The target was the PH domain-containing protein DDB_G0287875 from Dictyostelium discoideum, or a portion of it. Its binding site spanned several strands and adjoining loops and was rich in arginine and lysine.

Target sequence: SKGKSGWLLRKRPGRYDKLYSVSKADKYLRLYENEDTDNDPLYELSLENSIIELKQDLHLQLTLGNSERYIFTHESESEIVSWAQELQATMN

The binder was a nanobody of 119 residues, with three binding loops, CDR1 to CDR3.

Starting sequence: AVQLQASGGGFVQPGGSLRLSCAASGFTFGSHYMGWFRQAPGKEREFVSDIDSAGHNNDYADSVKGRFTISRDNSKNTVYLQMNSLRAEDTATYYCARYEWDDDAYDIWGQGTQVTVSS

Co-folded model of the target and the binder:
């Protein structure tokens, strides 16, 4: 996989936060406050030993090895599907 | 059995501090967001604060920003609320709650702990 970057909506109780998301071959998903990735990410999520599930309501559920859970979506169905494929490919 | 047990309330003078604890059992604590709510007599329950699964991202009601701090220790299955600069209007029963994604709602609630701020 060559990686992927772009905005994702991260589900919180009663709302979504917009985070600039970056996946690279090192098997991390990094979430940033904005597109300036020279800053430290807000989150560095290890994809090793994680489970990635795209639900029927087009929410992408990521469960990390330490059982922490993150839920993402996007206004574009094709974009969230593309993210699910990218993250799964990165784990392979 | 799934349980949340809140503690740490009490009587305090205006300007004082209290730290609330909420011990969780019976579920995978680290996979859930947790929240604190409060309810004064005769008023509706209101949101106070929440915290994500990792403890990295927090939110607060405007009325408590800068005074309250939510935190969690996943190794102890416990969420905390540090309350500083307390005011009479903070008097309420404080409840912790577990957020459930499947329902997009808080589904398990603690019994509450009383905080009374009075001269």
């Amino acid at each position: 996989s060559k990686g992927k970057s772009g905005w994702l909506l991260r589900k919180r109780p009663g709302r979504y936060d917009k985070l600039y998301s970056v996946s690279k071959a090192d098997k991390y998903l990094r979430l940033y406050e904005n597109e300036d990735t020279d800053n430290d990410p807000l989150y560095e999520l290890s994809l090793e030993n994680s489970i990635i599930e795209l639900k029927q309501d087009l929410h992408l559920q990521l469960t990390l090895g330490n059982s922490e859970r993150y839920i993402f979506t996007h206004e574009s169905e094709s974009e969230i599907v593309s993210w699910a494929q990218e993250l799964q490919a990165t784990m392979n | 059995a799934v349980q949340l047990q809140a503690s740490g309330g009490g009587f305090v003078q205006p300007g004082g501090s209290l730290r609330l604890s909420c011990a969780a059992s019976g579920f995978t604590f680290g996979s859930h967001y947790m929240g604190w709510f409060r309810q004064a007599p005769g008023k509706e329950r209101e949101f106070v604060s929440d915290i994500d699964s990792a403890g990295h991202n927090n939110d607060y009601a405007d009325s408590v920003k800068g005074r309250f701090t939510i935190s969690r220790d996943n190794s102890k299955n416990t969420v905390y609320l540090q309350m500083n600069s307390l005011r009479a209007e903070d008097t309420a029963t404080y409840y912790c709650a577990r957020y459930e994604w499947d329902d997009d709602a808080y589904d398990i609630w603690g019994q509450g702990t009383q905080v009374t701020v009075s001269s």

Residues were numbered sequentially along each chain, not by an antibody scheme. Each design was compared with its parent, the best design up to that point. All structures and binding changes were computed, and none was confirmed by measurement.

## Design 1: position 52

The edit was Asp52 to Ile in CDR2. In short, predicted binding was about the same. Asp52 had formed a salt bridge with target Arg10 and a hydrogen bond with target Tyr43. An isoleucine side chain could make neither, but the variant could not be placed reliably, so the tie went unexplained. The parent was kept.

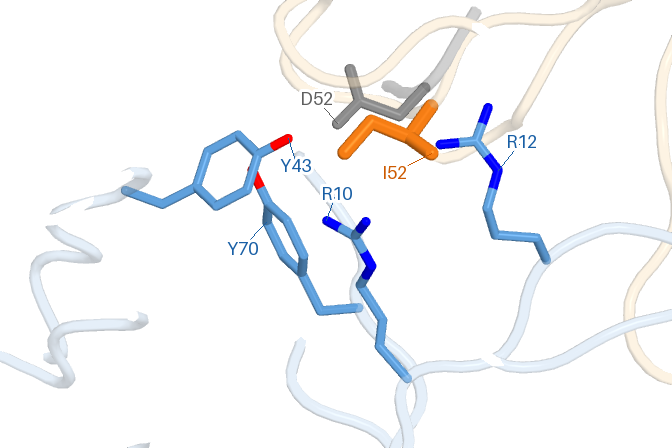
Asp52 to Ile, with the old side chain in gray, the new one in orange, and target Arg10, Arg12, Tyr43 and Tyr70 in blue. Throughout, dashed lines are the polar contacts of just the one model drawn; some don't hold up in repeat predictions, and the text doesn't count them.

## Design 2: position 30

For Gly30 to Lys in CDR1, predicted affinity probably fell. Glycine had only grazed target Ser67, Glu68 and Arg69. No dependable structure emerged, though a long, positive side chain may have been ill suited to a spot near an arginine. The edit was dropped.

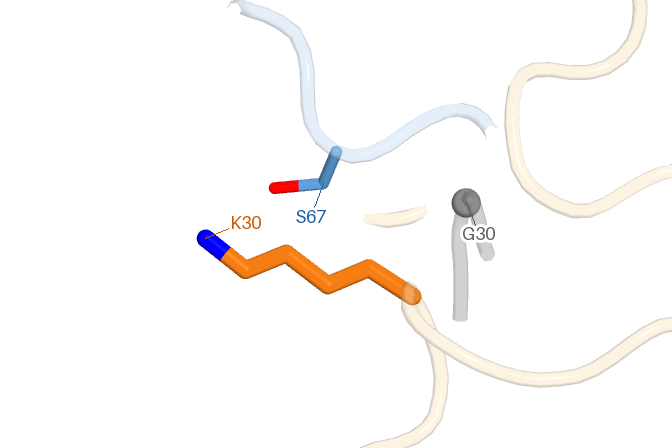
Gly30 to Lys beside target Ser67.

## Design 3: position 30

Gly30 to Ala was computed to be strongly favorable. Where glycine had made only glancing contact, alanine rested against target Ser67. Elsewhere, binder Asn57 gained a hydrogen bond to target Asp17, while binder Tyr33 lost one to the backbone of target Lys11. The added methyl group may have filled a small gap or steadied the loop. This design became the parent.

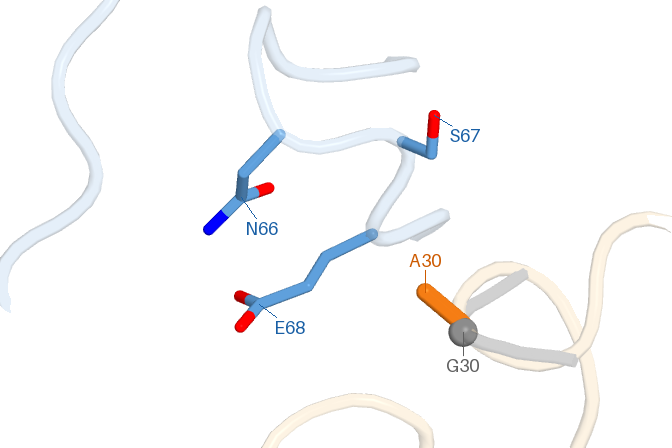
Gly30 to Ala with target Asn66, Ser67 and Glu68.

## Design 4: positions 33 and 106

Tyr33 to Lys in CDR1 and Tyr106 to Gln in CDR3 together greatly impaired predicted binding. Both tyrosines had lain against target Pro13, and Tyr33 also against target Arg12. Aromatic rings often stack well on proline, so removing both plausibly cost packing, although the new arrangement was uncertain. Neither edit was kept.

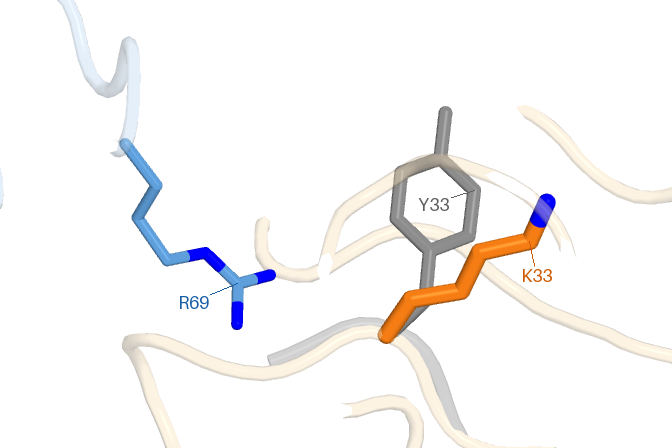
Tyr33 to Lys near target Arg69, with the old binder laid onto the new pose.

## Design 5: positions 58 and 106

The edits were Asn58 to Asp in CDR2 and Tyr106 to Leu in CDR3. The prediction, in brief, was far worse binding. Asn58 had only brushed target Arg12, whereas Tyr106 had leaned on target Pro13. Leucine may have been a poor substitute for a flat ring, but there was no trustworthy structure, and the two effects could not be separated. The parent stood.

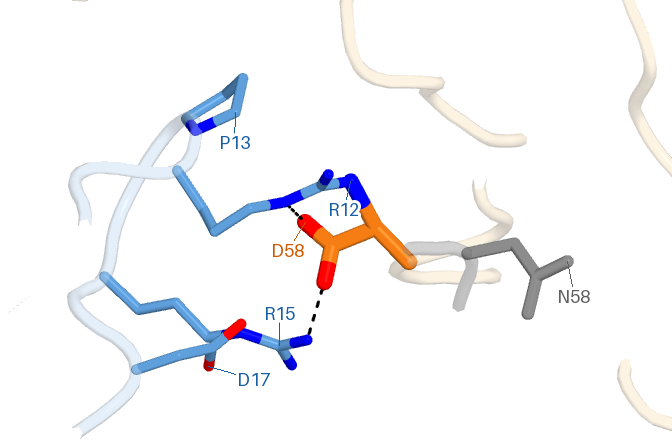
Asn58 to Asp with target Arg12, Pro13, Arg15 and Asp17.

## Design 6: positions 50 and 59

With Asp50 to Phe and Asp59 to Glu, both in CDR2, predicted affinity went down. Position 50 traded a salt bridge to target Arg12 for packing against Arg12 and Pro13, contacts that binder Tyr33 lost. Glu59 kept the bridge to target Arg15 and added one to Arg12. The new ring may have displaced Tyr33 while removing a well-placed charge. The pair was discarded.

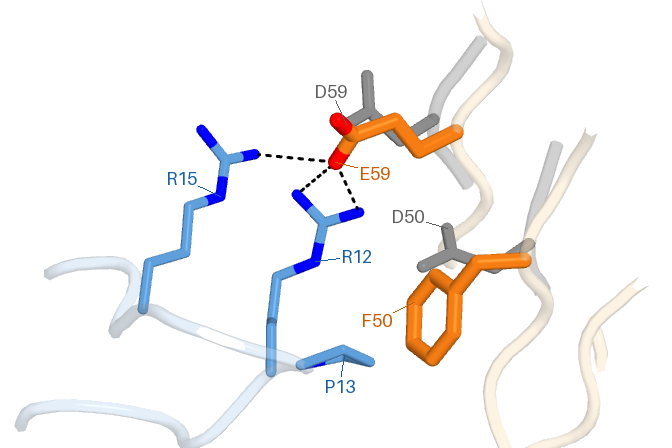
Asp50 to Phe and Asp59 to Glu with target Arg12, Pro13 and Arg15.

## Design 7: positions 57 and 106

Asn57 to Asp in CDR2, with Tyr106 to Phe in CDR3, was modelled as favorable. Asn57 had hydrogen-bonded to target Arg12, Asp17 and Tyr43. Asp57 instead formed a salt bridge with Arg12, despite the like charge of Asp17 nearby, and binder Asp59 gained a bridge to the same arginine. Phe106 still met target Pro13 without the hydroxyl. Better charge pairing was a plausible cause, though neither edit was tested alone. This design became the parent.

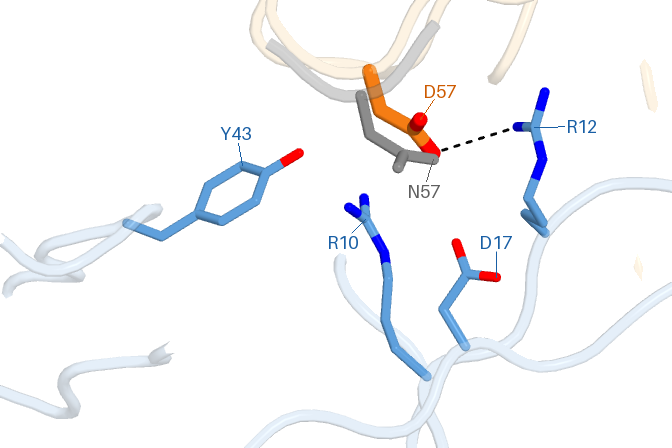
Asn57 to Asp among target Arg10, Arg12, Asp17 and Tyr43.

## Design 8: positions 30 and 56

Ala30 to Asn in CDR1 and His56 to Phe in CDR2 together weakened predicted binding. Asn30 stayed against target Ser67 and added a hydrogen bond to the backbone of target Asn66. Phe56 lay on target Tyr43, as histidine had. Among other shifts, binder Trp101 left target His59 and met Lys11. The contacts offered no clear reason for the decline, and the parent was retained.

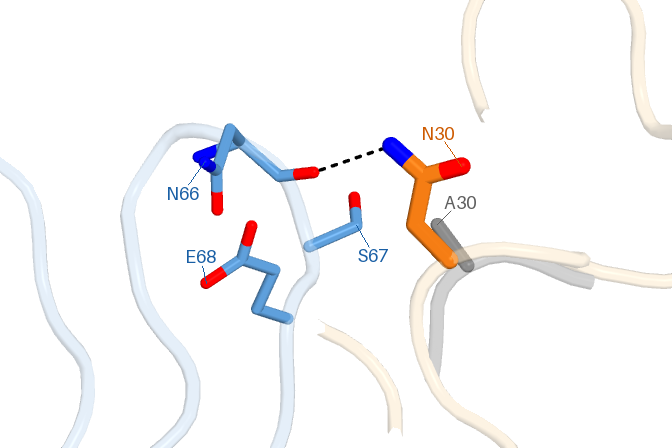
Ala30 to Asn with target Asn66, Ser67 and Glu68.

## Design 9: positions 53, 56 and 104

This design combined Ser53 to Asn and His56 to Gln in CDR2 with Asp104 to Trp in CDR3. In short, much poorer binding was expected. Ser53 had contacted target Glu68 and the Arg69 backbone, and His56 had met target Tyr43. Asp104 had made a salt bridge with target Lys11 and a hydrogen bond to the backbone of target Gly14. Replacing that acid with a bulky ring was one possible cause, but the new contacts could not be established. All three edits were dropped.

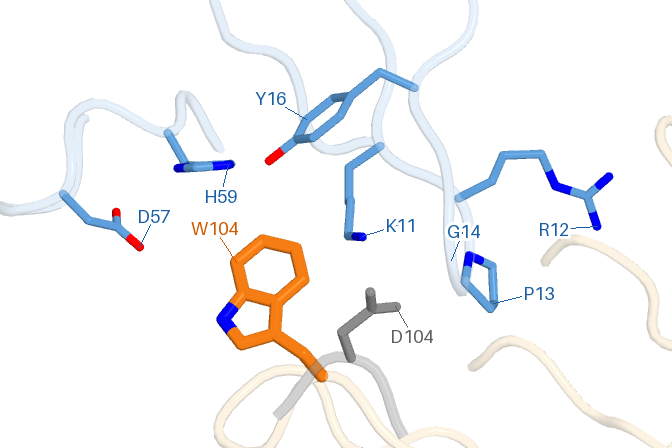
Asp104 to Trp with nearby target residues, including Lys11, Pro13, Gly14 and His59.

## Design 10: positions 31, 56 and 57

With Ser31 to Lys in CDR1, and His56 to Gln and Asp57 to Lys in CDR2, predicted affinity fell sharply. Ser31 had touched target Ser67 and Arg69, His56 target Tyr43, and Asp57 had paired with target Arg12. The variant's placement was unreliable, but putting lysines at two positions facing arginines could have caused repulsion. The parent was unchanged.

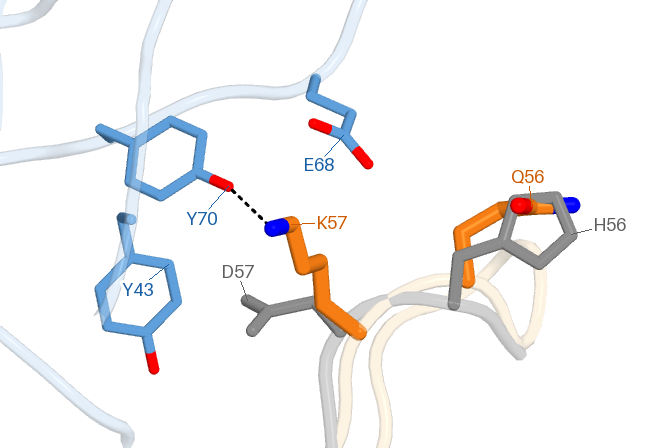
Asp57 to Lys and His56 to Gln with target Tyr43, Glu68 and Tyr70, the old binder laid onto the new pose.

## Design 11: positions 32, 56 and 58

His32 to Tyr in CDR1, with His56 to Arg and Asn58 to Val in CDR2, was computed to be favorable. His32 had made no lasting contact, whereas Tyr32 reached target Arg69. Arg56 preserved the packing against target Tyr43, and position 58 had no steady partner before or after. An aromatic ring against arginine was a reasonable source of the gain, but the credit belonged to the three edits together. This design became the parent.

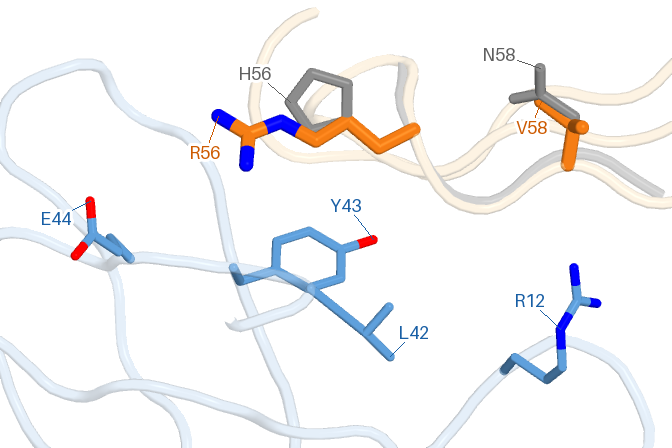
His56 to Arg and Asn58 to Val with target Arg12, Leu42, Tyr43 and Glu44.

## Design 12: position 30

Ala30 to Asn, this time alone, left predicted binding about where it was. Asn30 again kept alanine's contact with target Ser67 and bonded to the Asn66 backbone, while binder Tyr99 lost touch with target Arg12. The new hydrogen bond may only have repaid the cost of shedding water. The tie also pointed to Phe56 as the likelier liability in design 8, though the parents differed. Alanine stayed.

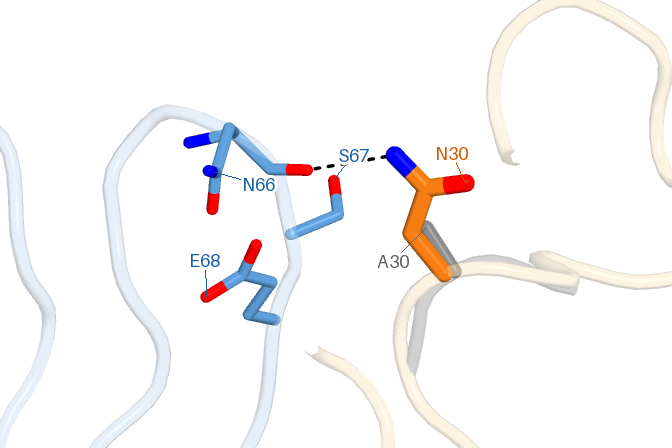
Ala30 to Asn beside target Asn66, Ser67 and Glu68.

## Design 13: position 32

The edit was Tyr32 to Trp in CDR1, and the prediction was weaker binding. Both rings lay against target Arg69. However, binder Trp101 lost its contacts with target Lys55 and His59 and its hydrogen bond to Gln61, settling against Gln61 and Arg69 instead. The larger ring may therefore have disturbed CDR3. Tyrosine was kept.

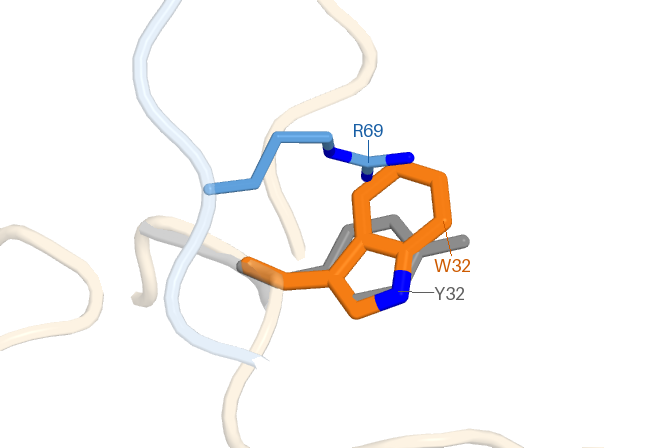
Tyr32 to Trp beside target Arg69.

## Design 14: position 101

For Trp101 to Ile in CDR3, predicted affinity dropped. Tryptophan had spanned target Lys55, His59 and Ile71 and hydrogen-bonded to Gln61, whereas isoleucine reached only target Lys11 and Ile71. Binder Ser31, Tyr33 and Ser53 also lost or exchanged contacts. The smaller side chain apparently could not replace the broad indole ring and its hydrogen bond donor. The edit was rejected.

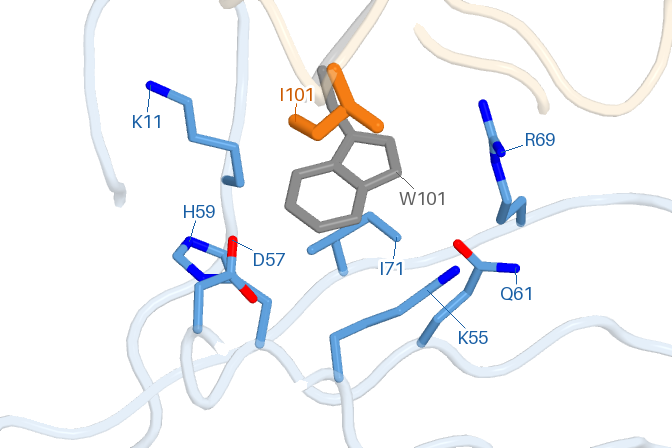
Trp101 to Ile with target residues including Lys11, Lys55, His59, Gln61 and Ile71.

## The resulting binder

Design 11 ranked best overall, with predicted binding far better than the start. It carried Gly30 to Ala, His32 to Tyr, His56 to Arg, Asn57 to Asp, Asn58 to Val and Tyr106 to Phe.

Final sequence: AVQLQASGGGFVQPGGSLRLSCAASGFTFASYYMGWFRQAPGKEREFVSDIDSAGRDVDYADSVKGRFTISRDNSKNTVYLQMNSLRAEDTATYYCARYEWDDDAFDIWGQGTQVTVSS

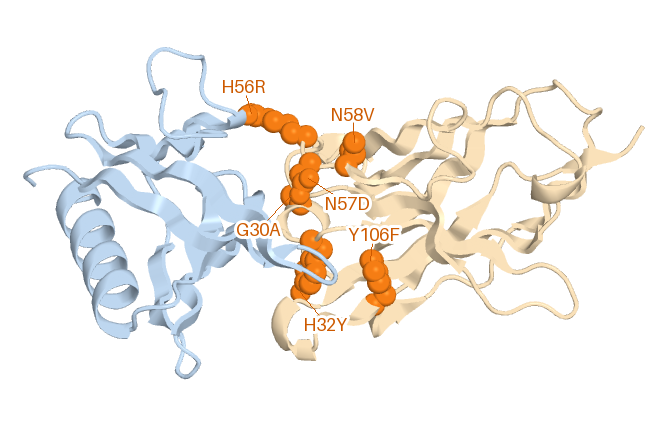
The final complex, with the target in pale blue, the binder in pale orange and the side chains that differ from the start as orange spheres.

The predictions favored acidic side chains facing the target's basic patch. In the confidently modelled final interface, binder Asp50 paired with target Arg12, Asp57 with Arg10 and Arg12, Asp59 with Arg15, and Asp104 with Lys11. Binder Asp52 also bridged to Arg10, although isoleucine there ranked about equally.

They also favored aromatic rings: binder Tyr33, Tyr99 and Phe106 around target Pro13, Tyr32 against target Arg69, and Trp101 across target Lys55, His59 and Ile71. At binder position 30, alanine against target Ser67 gave the clearest single gain, and asparagine served about as well. At position 56, histidine or arginine lay against target Tyr43 in every parent.

The predictions argued against enlarging binder Tyr32 to tryptophan, shrinking Trp101 to isoleucine and, probably, placing lysine at 30. Combined edits suggested, less directly, avoiding lysine at 31, 33 or 57, phenylalanine or glutamine at 56, loss of the ring at 106, and bulky rings in place of the acids at 50 and 104.